Fitting a nanobody to the strands of a DUF4625 protein

How does a binder grip a surface that is partly oily and partly polar? On this DUF4625 domain-containing protein from Flavobacterium, the site lies mostly on β-strands, where valines and tyrosine rings mingle with hydroxyls, amides and charges. Covering nonpolar groups can pay, while burying a polar group without a partner usually costs.

The target sequence is: MKKIVLFLAVAVFAGCSSSDDAAKVELYLTSDGAQRPFFAETTQDVNADGENAILVYADRTGEQLNFDVVVGATGDNVVEHVEFIPNVSEGTVYQINDVFYSNVSVNSDTRLKGVFSGNLSDGTVEKYIECTFDVKKNASN

The starting nanobody is: EVQLVESGGGLVQAGGSLRLSCVASGITIEDGVLAWYRQPPGNERDWVATIAGDAEMYADSVKGRFTVSRDNAKNTLYLQMNSLEPEDTATYYCWDLADEIWGQGTLVTVSS

Computed backbone of the complex, before any changes:
């Protein structure tokens, strides 16, 4: 049961001059006890509160996860506006409604790294999620 | 070098109580997001409870019966399980979100 074989999606660890040369999955979401990788893209724009933020758009087949962090913000509870769509065909959106925790350890011009966990709600149903992310800012073009 | 070691599992009768422990090394649990998951026989792992910062979060199926806590001095996470039911039978795992590390698991069997 140990692990890594069962979770091995498509990540390939290759020998390199640095640990960053291998293809890396930048974001993992856990919901309903299942951890899985998402493809993440970032852009810098004004968030829903009018703040200059790094907006993260993450997806995998049939699912979406969005959130933002104010540019340069680090520490506890700085991940905002989390939206999780577990079935894009259905379109139900889960958002922060209750107990939620985050921490951002890196927030630079090129990198956003952190974690969050908590209960999201669609208004009637709560869904617990966990996320780790270490995403690079994509160049505009 | 991060390691999580669960203990405290065993056989218990329905209605009984059990306390699980997860001793962490290589991290300080005070700053961590740590969770309990369980895997019933023949099923997927299900989330049970999480402790993060000052927050405690519970799955609906265990709310009111289970309590997660930590002892920062002992670097140990606990799961107090009361009013156990046969459906609580599972291998219980400690999980560290930031390092993506599981413990080895401890088996809880609840007999009717």
């Amino acid at each position: 049961m140990k692990k890594i074989v069962l979770f091995l999606a498509v990540a390939v660890f290759a020998g390199c001059s640095s640990s960053d040369d291998a293809a890396k999955v930048e974001l993992y979401l856990t919901s309903d006890g299942a951890q899985r990788p998402f493809f993440a893209e970032t852009t810098q724009d004004v968030n829903a509160d009018g703040e200059n933020a790094i907006l993260v758009y993450a997806d995998r087949t049939g699912e979406q996860l969005n959130f933002d962090v104010v540019v340069g913000a680090t520490g506890d509870n700085v991940v905002e506006h989390v939206e999780f769509i577990p079935n894009v065909s259905e379109g139900t959106v889960y958002q922060i409604n209750d107990v939620f925790y985050s921490n951002v350890s890196v927030n630079s011009d090129t990198r956003l790294k952190g974690v969050f966990s908590g209960n999201l709600s669609d208004g009637t149903v709560e869904k617990y999620i966990e996320c780790t992310f270490d995403v690079k800012k994509n160049a505009s073009n | 070098e991060v390691q999580l070691v669960e203990s405290g599992g065993g056989l218990v009768q329905a209605g009984g109580s059990l306390r699980l422990s997860c001793v962490a090394s290589g991290i300080t649990i005070e700053d961590g997001v740590l969770a309990w998951y369980r895997q019933p026989p023949g099923n997927e792992r299900d989330w049970v409870a999480t402790i993060a910062g000052d927050a405690e979060m519970y799955a609906d199926s265990v709310k009111g019966r289970f309590t997660v806590s930590r002892d920062n001095a002992k670097n140990t996470l606990y799961l107090q399980m009361n009013s156990l039911e046969p459906e609580d039978t599972a291998t219980y795992y400690c999980w560290d979100l930031a390092d993506e590390i599981w413990g080895q698991g401890t088996l809880v069997t609840v007999s009717s």

Residues are numbered sequentially along each chain, without an antibody numbering scheme. All structures and shifts in binding here come from a computational model, and none is measured. Each candidate makes one change to the incumbent, the best design so far.

True or false: T50I, in the binder's CDR2 loop, would favor binding? False; it is predicted to disfavor it. Thr50 lies against the target's Tyr128 and hydrogen-bonds to it. Isoleucine has no hydroxyl to make that bond, a likely reason the model cannot place this candidate reliably.

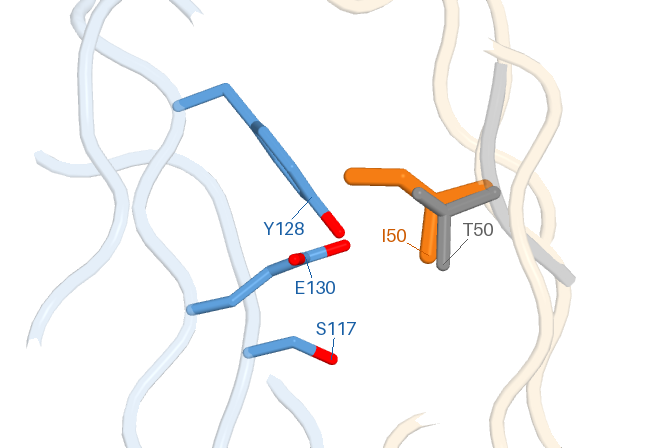
T50I overlaid on the earlier pose near Tyr128 and Glu130, with the old side chain gray, the new one orange and target residues blue. Throughout, dashed lines are the polar contacts of just the one model drawn; the discussion ignores those that don't recur across predictions.

Should L97S, in CDR3, bind worse than the incumbent? Yes, the prediction is worse. Leu97 rests against the target's Glu130 and Thr132. Serine probably covers too little of that surface, and no dependable binding arrangement emerges.

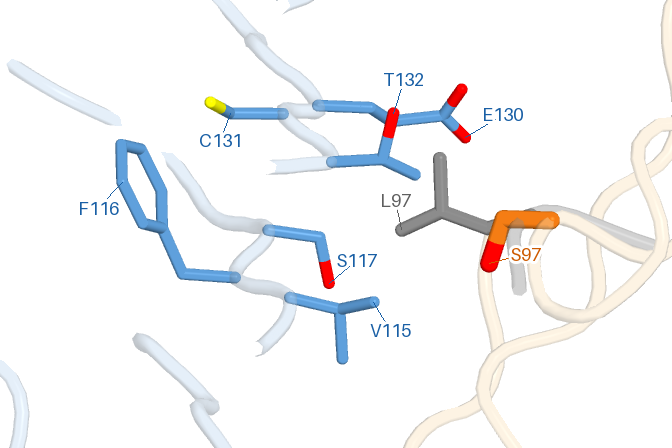
L97S overlaid on the earlier pose near Glu130 and Thr132.

What would you expect L97N to do to binding? Probably weaken it. Asparagine is nearer leucine's size, but its amide needs hydrogen-bond partners where leucine simply makes close contact. The complex again becomes uncertain.

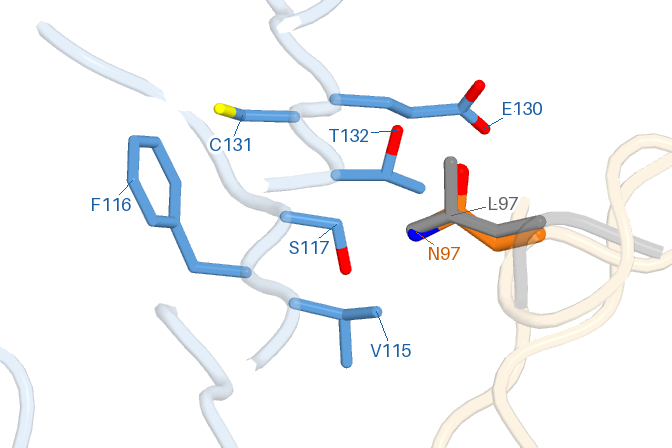
L97N overlaid on the earlier pose near Glu130 and Thr132.

How is predicted binding affected by L97Q? Negatively. Glutamine reaches further, yet also leaves the placement in doubt. Although the target's Glu130 and Thr132 are polar, they seem to offer a surface better suited to a hydrocarbon.

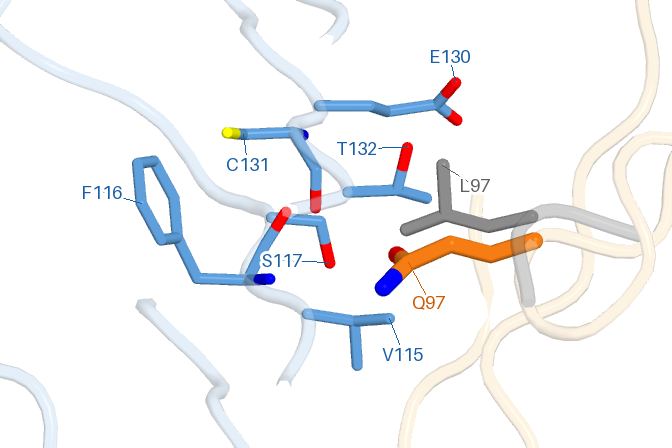
L97Q overlaid on the earlier pose near Glu130 and Thr132.

Can A55W, in CDR2, out-bind the incumbent? No, it falls short in the model. Ala55 only grazes the target's Val99. Tryptophan could in principle cover more, but it yields no trustworthy complex, perhaps because its rings lack room.

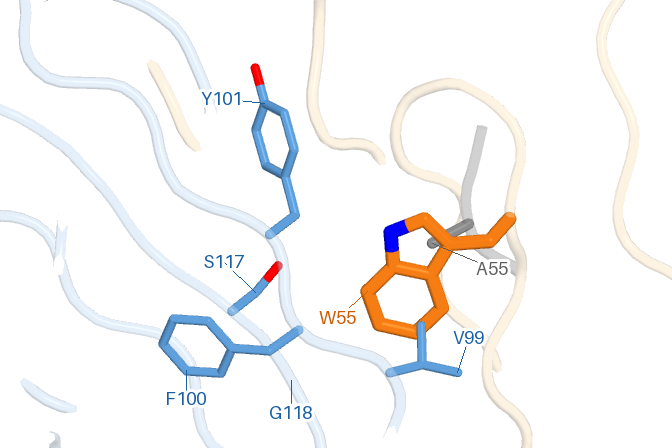
A55W overlaid on the earlier pose near Val99 and Tyr101.

How does the computed favorability of binding respond to G53I? It goes down. Gly53, in CDR2, just brushes the target's Tyr101, and with isoleucine the fit is unresolved. A branched side chain may crowd the ring or restrict a loop shape that glycine allows.

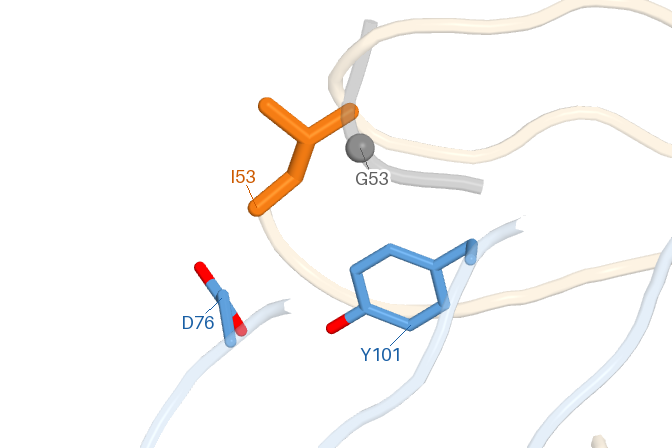
G53I overlaid on the earlier pose near Asp76 and Tyr101.

True or false: M57K, also in CDR2, would favor binding? False; weaker binding is predicted. Met57 lies across the target's Val99, Gly118 and Tyr128. Lysine is similarly long but brings a charge to this largely nonpolar patch, which may be why it finds no convincing position.

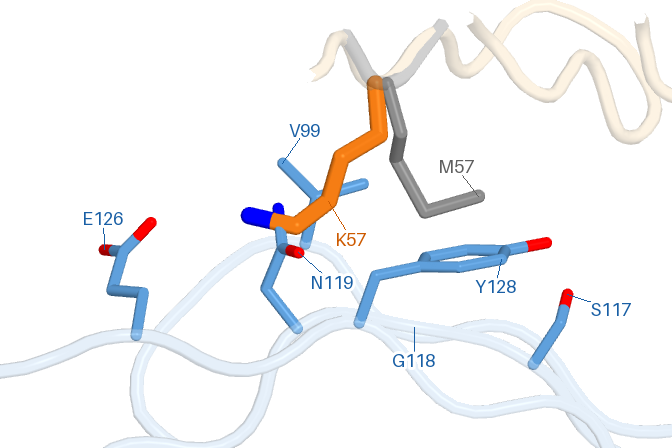
M57K overlaid on the earlier pose near Val99, Gly118 and Tyr128.

Should E100G, in CDR3, bind worse than the incumbent? No, it is predicted to bind better, and it becomes the incumbent. Glu100 hydrogen-bonds to the target's Thr132, whereas glycine makes no lasting contact, so the contacts do not explain the gain. Shedding a charge near the target's Glu130, or loosening the loop, might help.

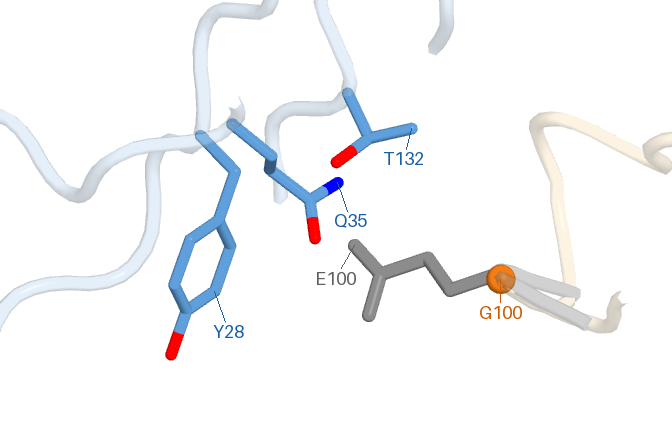
E100G with the target's Tyr28, Gln35 and Thr132.

What would you expect L97S to do now, with Gly100 in place? Probably weaken binding greatly. In this incumbent, Leu97 touches the target's Val115 as well as Glu130 and Thr132. Serine apparently has even more to replace, and the model settles on no clear complex.

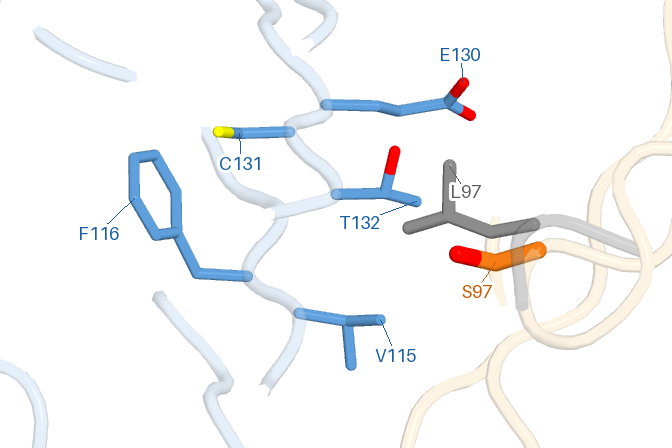
L97S overlaid on the earlier pose near Val115, Glu130 and Thr132.

How is predicted binding affected by A52V, in CDR2? Very negatively. Ala52 sits against the target's Tyr101. Valine adds just two carbons, yet the arrangement becomes unreliable, suggesting that alanine already fills the available space.

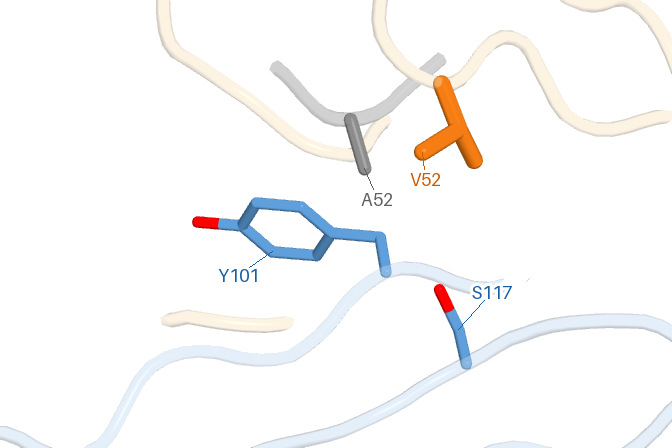
A52V with the target's Tyr101 and Ser117.

Can A98M, in CDR3, out-bind the incumbent? Yes, the model says it can, and the change is carried forward. Ala98 scarcely reaches the target's Val115, while methionine settles against both Val115 and Asn103. Its flexible, nonpolar chain plausibly covers surface that alanine leaves open.

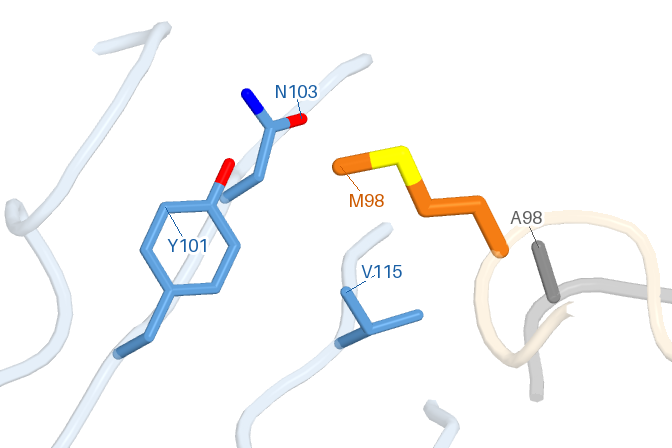
A98M with the target's Asn103 and Val115.

How does the computed favorability of binding respond to L97G? It drops sharply. Glycine removes the side chain that covers the target's Val115, Glu130 and Thr132. The resulting gap, perhaps with a floppier loop, could account for the lack of a credible complex.

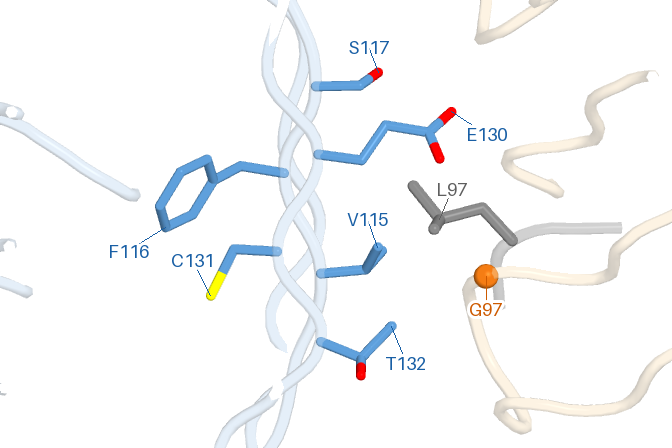
L97G with the target's Val115, Glu130 and Thr132.

True or false: L97M would favor binding? False; it is predicted to disfavor it. Methionine keeps the target's Val115 but trades Glu130 and Thr132 for Ser117, and the binder's Met57 loses touch with the target's Gly118. Being nonpolar is apparently not enough here; shape matters too.

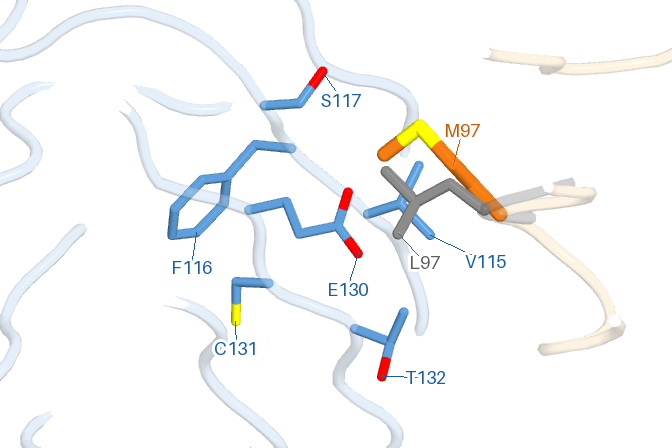
L97M with the target's Val115, Ser117, Glu130 and Thr132.

Should T50I bind worse than the present incumbent? Yes, far worse, by prediction. Thr50 still hydrogen-bonds to the target's Tyr128, and isoleucine again leaves the binder without a secure placement. The same direction in two backgrounds supports a need for a small hydroxyl-bearing residue.

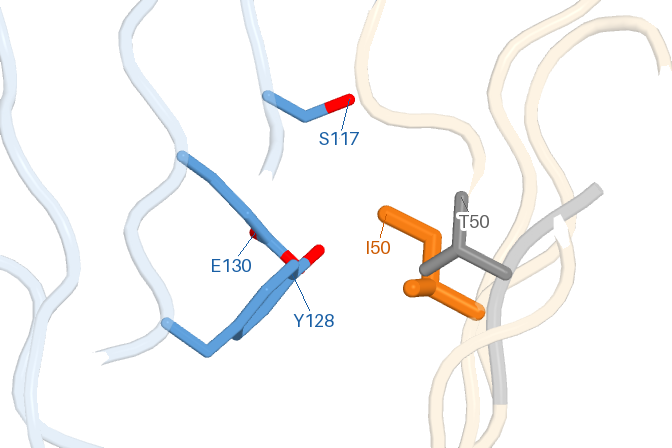
T50I with the target's Tyr128 and Glu130.

What would you expect from A35Y, at the end of CDR1? Probably much weaker binding. Ala35 lightly touches the target's Glu130. Tyrosine could offer that carboxylate a hydrogen bond, but no firm complex results, possibly because the ring cannot fit.

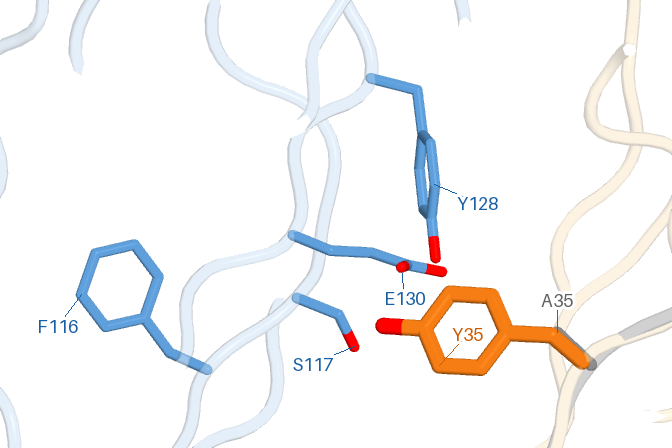
A35Y overlaid on the earlier pose near Tyr128 and Glu130.

How is predicted binding affected by A35H? Very negatively. Histidine is a smaller potential partner for the target's Glu130, yet its placement is also doubtful. Together, the two rings suggest that alanine's light contact conceals a shortage of room.

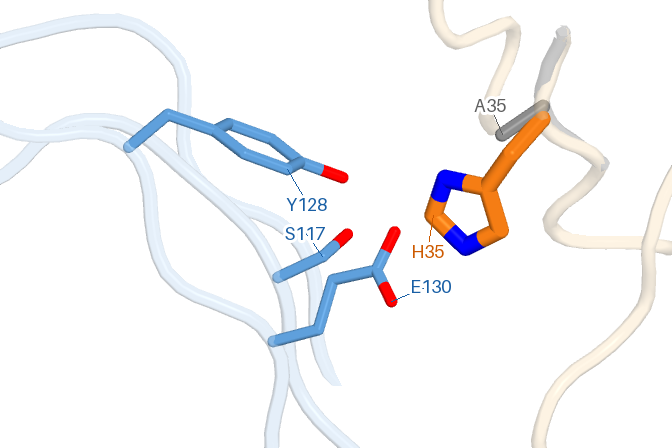
A35H overlaid on the earlier pose near Tyr128 and Glu130.

Can M57F out-bind the incumbent? Yes, by a wide predicted margin, and it takes over. Phenylalanine meets the same target residues as methionine: Val99, Gly118 and Tyr128. A flat, rigid ring may sit better over glycine, which has no side chain in the way.

Contacts also shift elsewhere. The binder's Val33 gains the target's Val115, and its Tyr37 now touches and hydrogen-bonds to the target's Thr30. Meanwhile, the binder's Trp95 loses its hydrogen bond to Glu130, and Leu97 no longer presses against Thr132. Some of the gain may therefore come from a reseating of the whole interface.

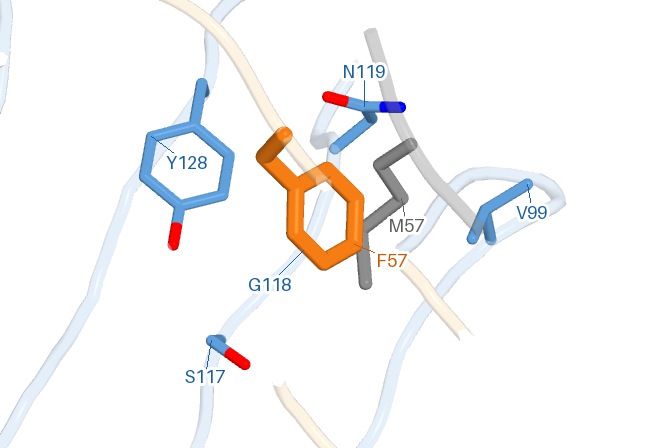
M57F with the target's Val99, Gly118 and Tyr128.

How does the computed favorability of binding respond to L97V? It falls steeply. Valine retains leucine's contacts with the target's Val115 and Glu130, and the backbone hydrogen bond to Thr132. The binder's Tyr37 stops resting on the target's Thr30, but that hardly explains so large a loss. Perhaps the shorter side chain makes the same contacts less snugly.

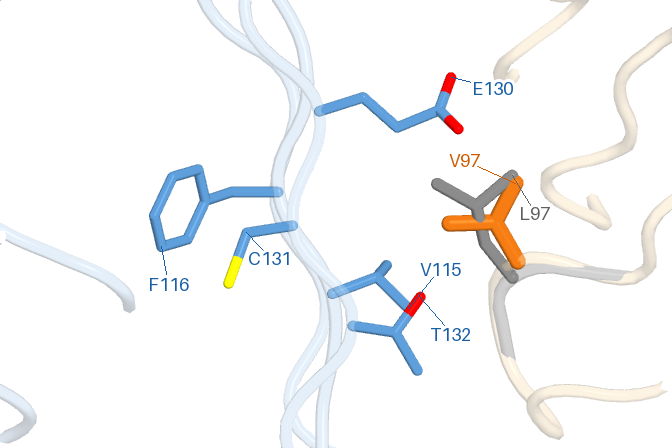
L97V with the target's Val115, Glu130 and Thr132.

The best design overall carries E100G, A98M and M57F. Its interface is modelled with confidence, and it is predicted to bind far better than the starting nanobody.

Its sequence is: EVQLVESGGGLVQAGGSLRLSCVASGITIEDGVLAWYRQPPGNERDWVATIAGDAEFYADSVKGRFTVSRDNAKNTLYLQMNSLEPEDTATYYCWDLMDGIWGQGTLVTVSS

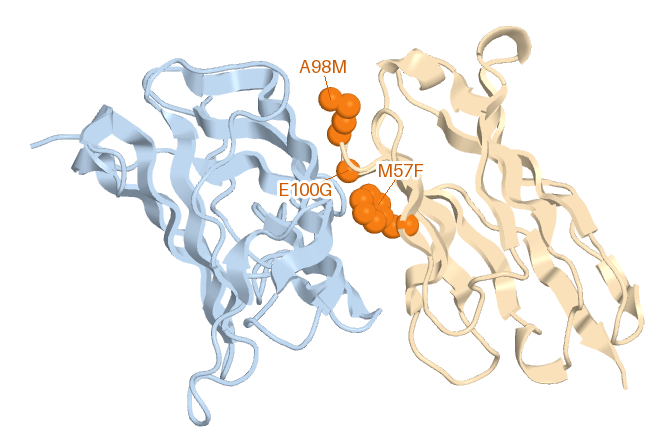
The final complex, with the target pale blue, the binder pale orange and the changed side chains as orange spheres.

So what does this target want? The predictions favor nonpolar side chains of well-matched shape: an aromatic ring at binder position 57 over the target's Val99, Gly118 and Tyr128, methionine at 98 against Asn103 and Val115, and leucine at 97 against Val115 and Glu130. At binder position 100, they prefer glycine to glutamate, despite the lost hydrogen bond.

They also favor keeping the binder's Thr50, whose hydroxyl suits the target's Tyr128 and Glu130. Several binder residues that were never varied complete the modelled interface. Tyr37 hydrogen-bonds to Thr30 and Glu130, Trp47 lies against Thr30, Gly33 and Tyr128 with a backbone hydrogen bond to Gly33, Val33 meets Tyr101 and Val115, and Trp95 meets Gln35.

The predictions argue against a positive charge at binder position 57, against polar, shorter or unbranched replacements for Leu97, and against added bulk at Ala35, Ala52, Gly53 and Ala55. A light contact does not by itself mean there is space to fill: among the small residues enlarged here, only Ala98 yields a predicted gain.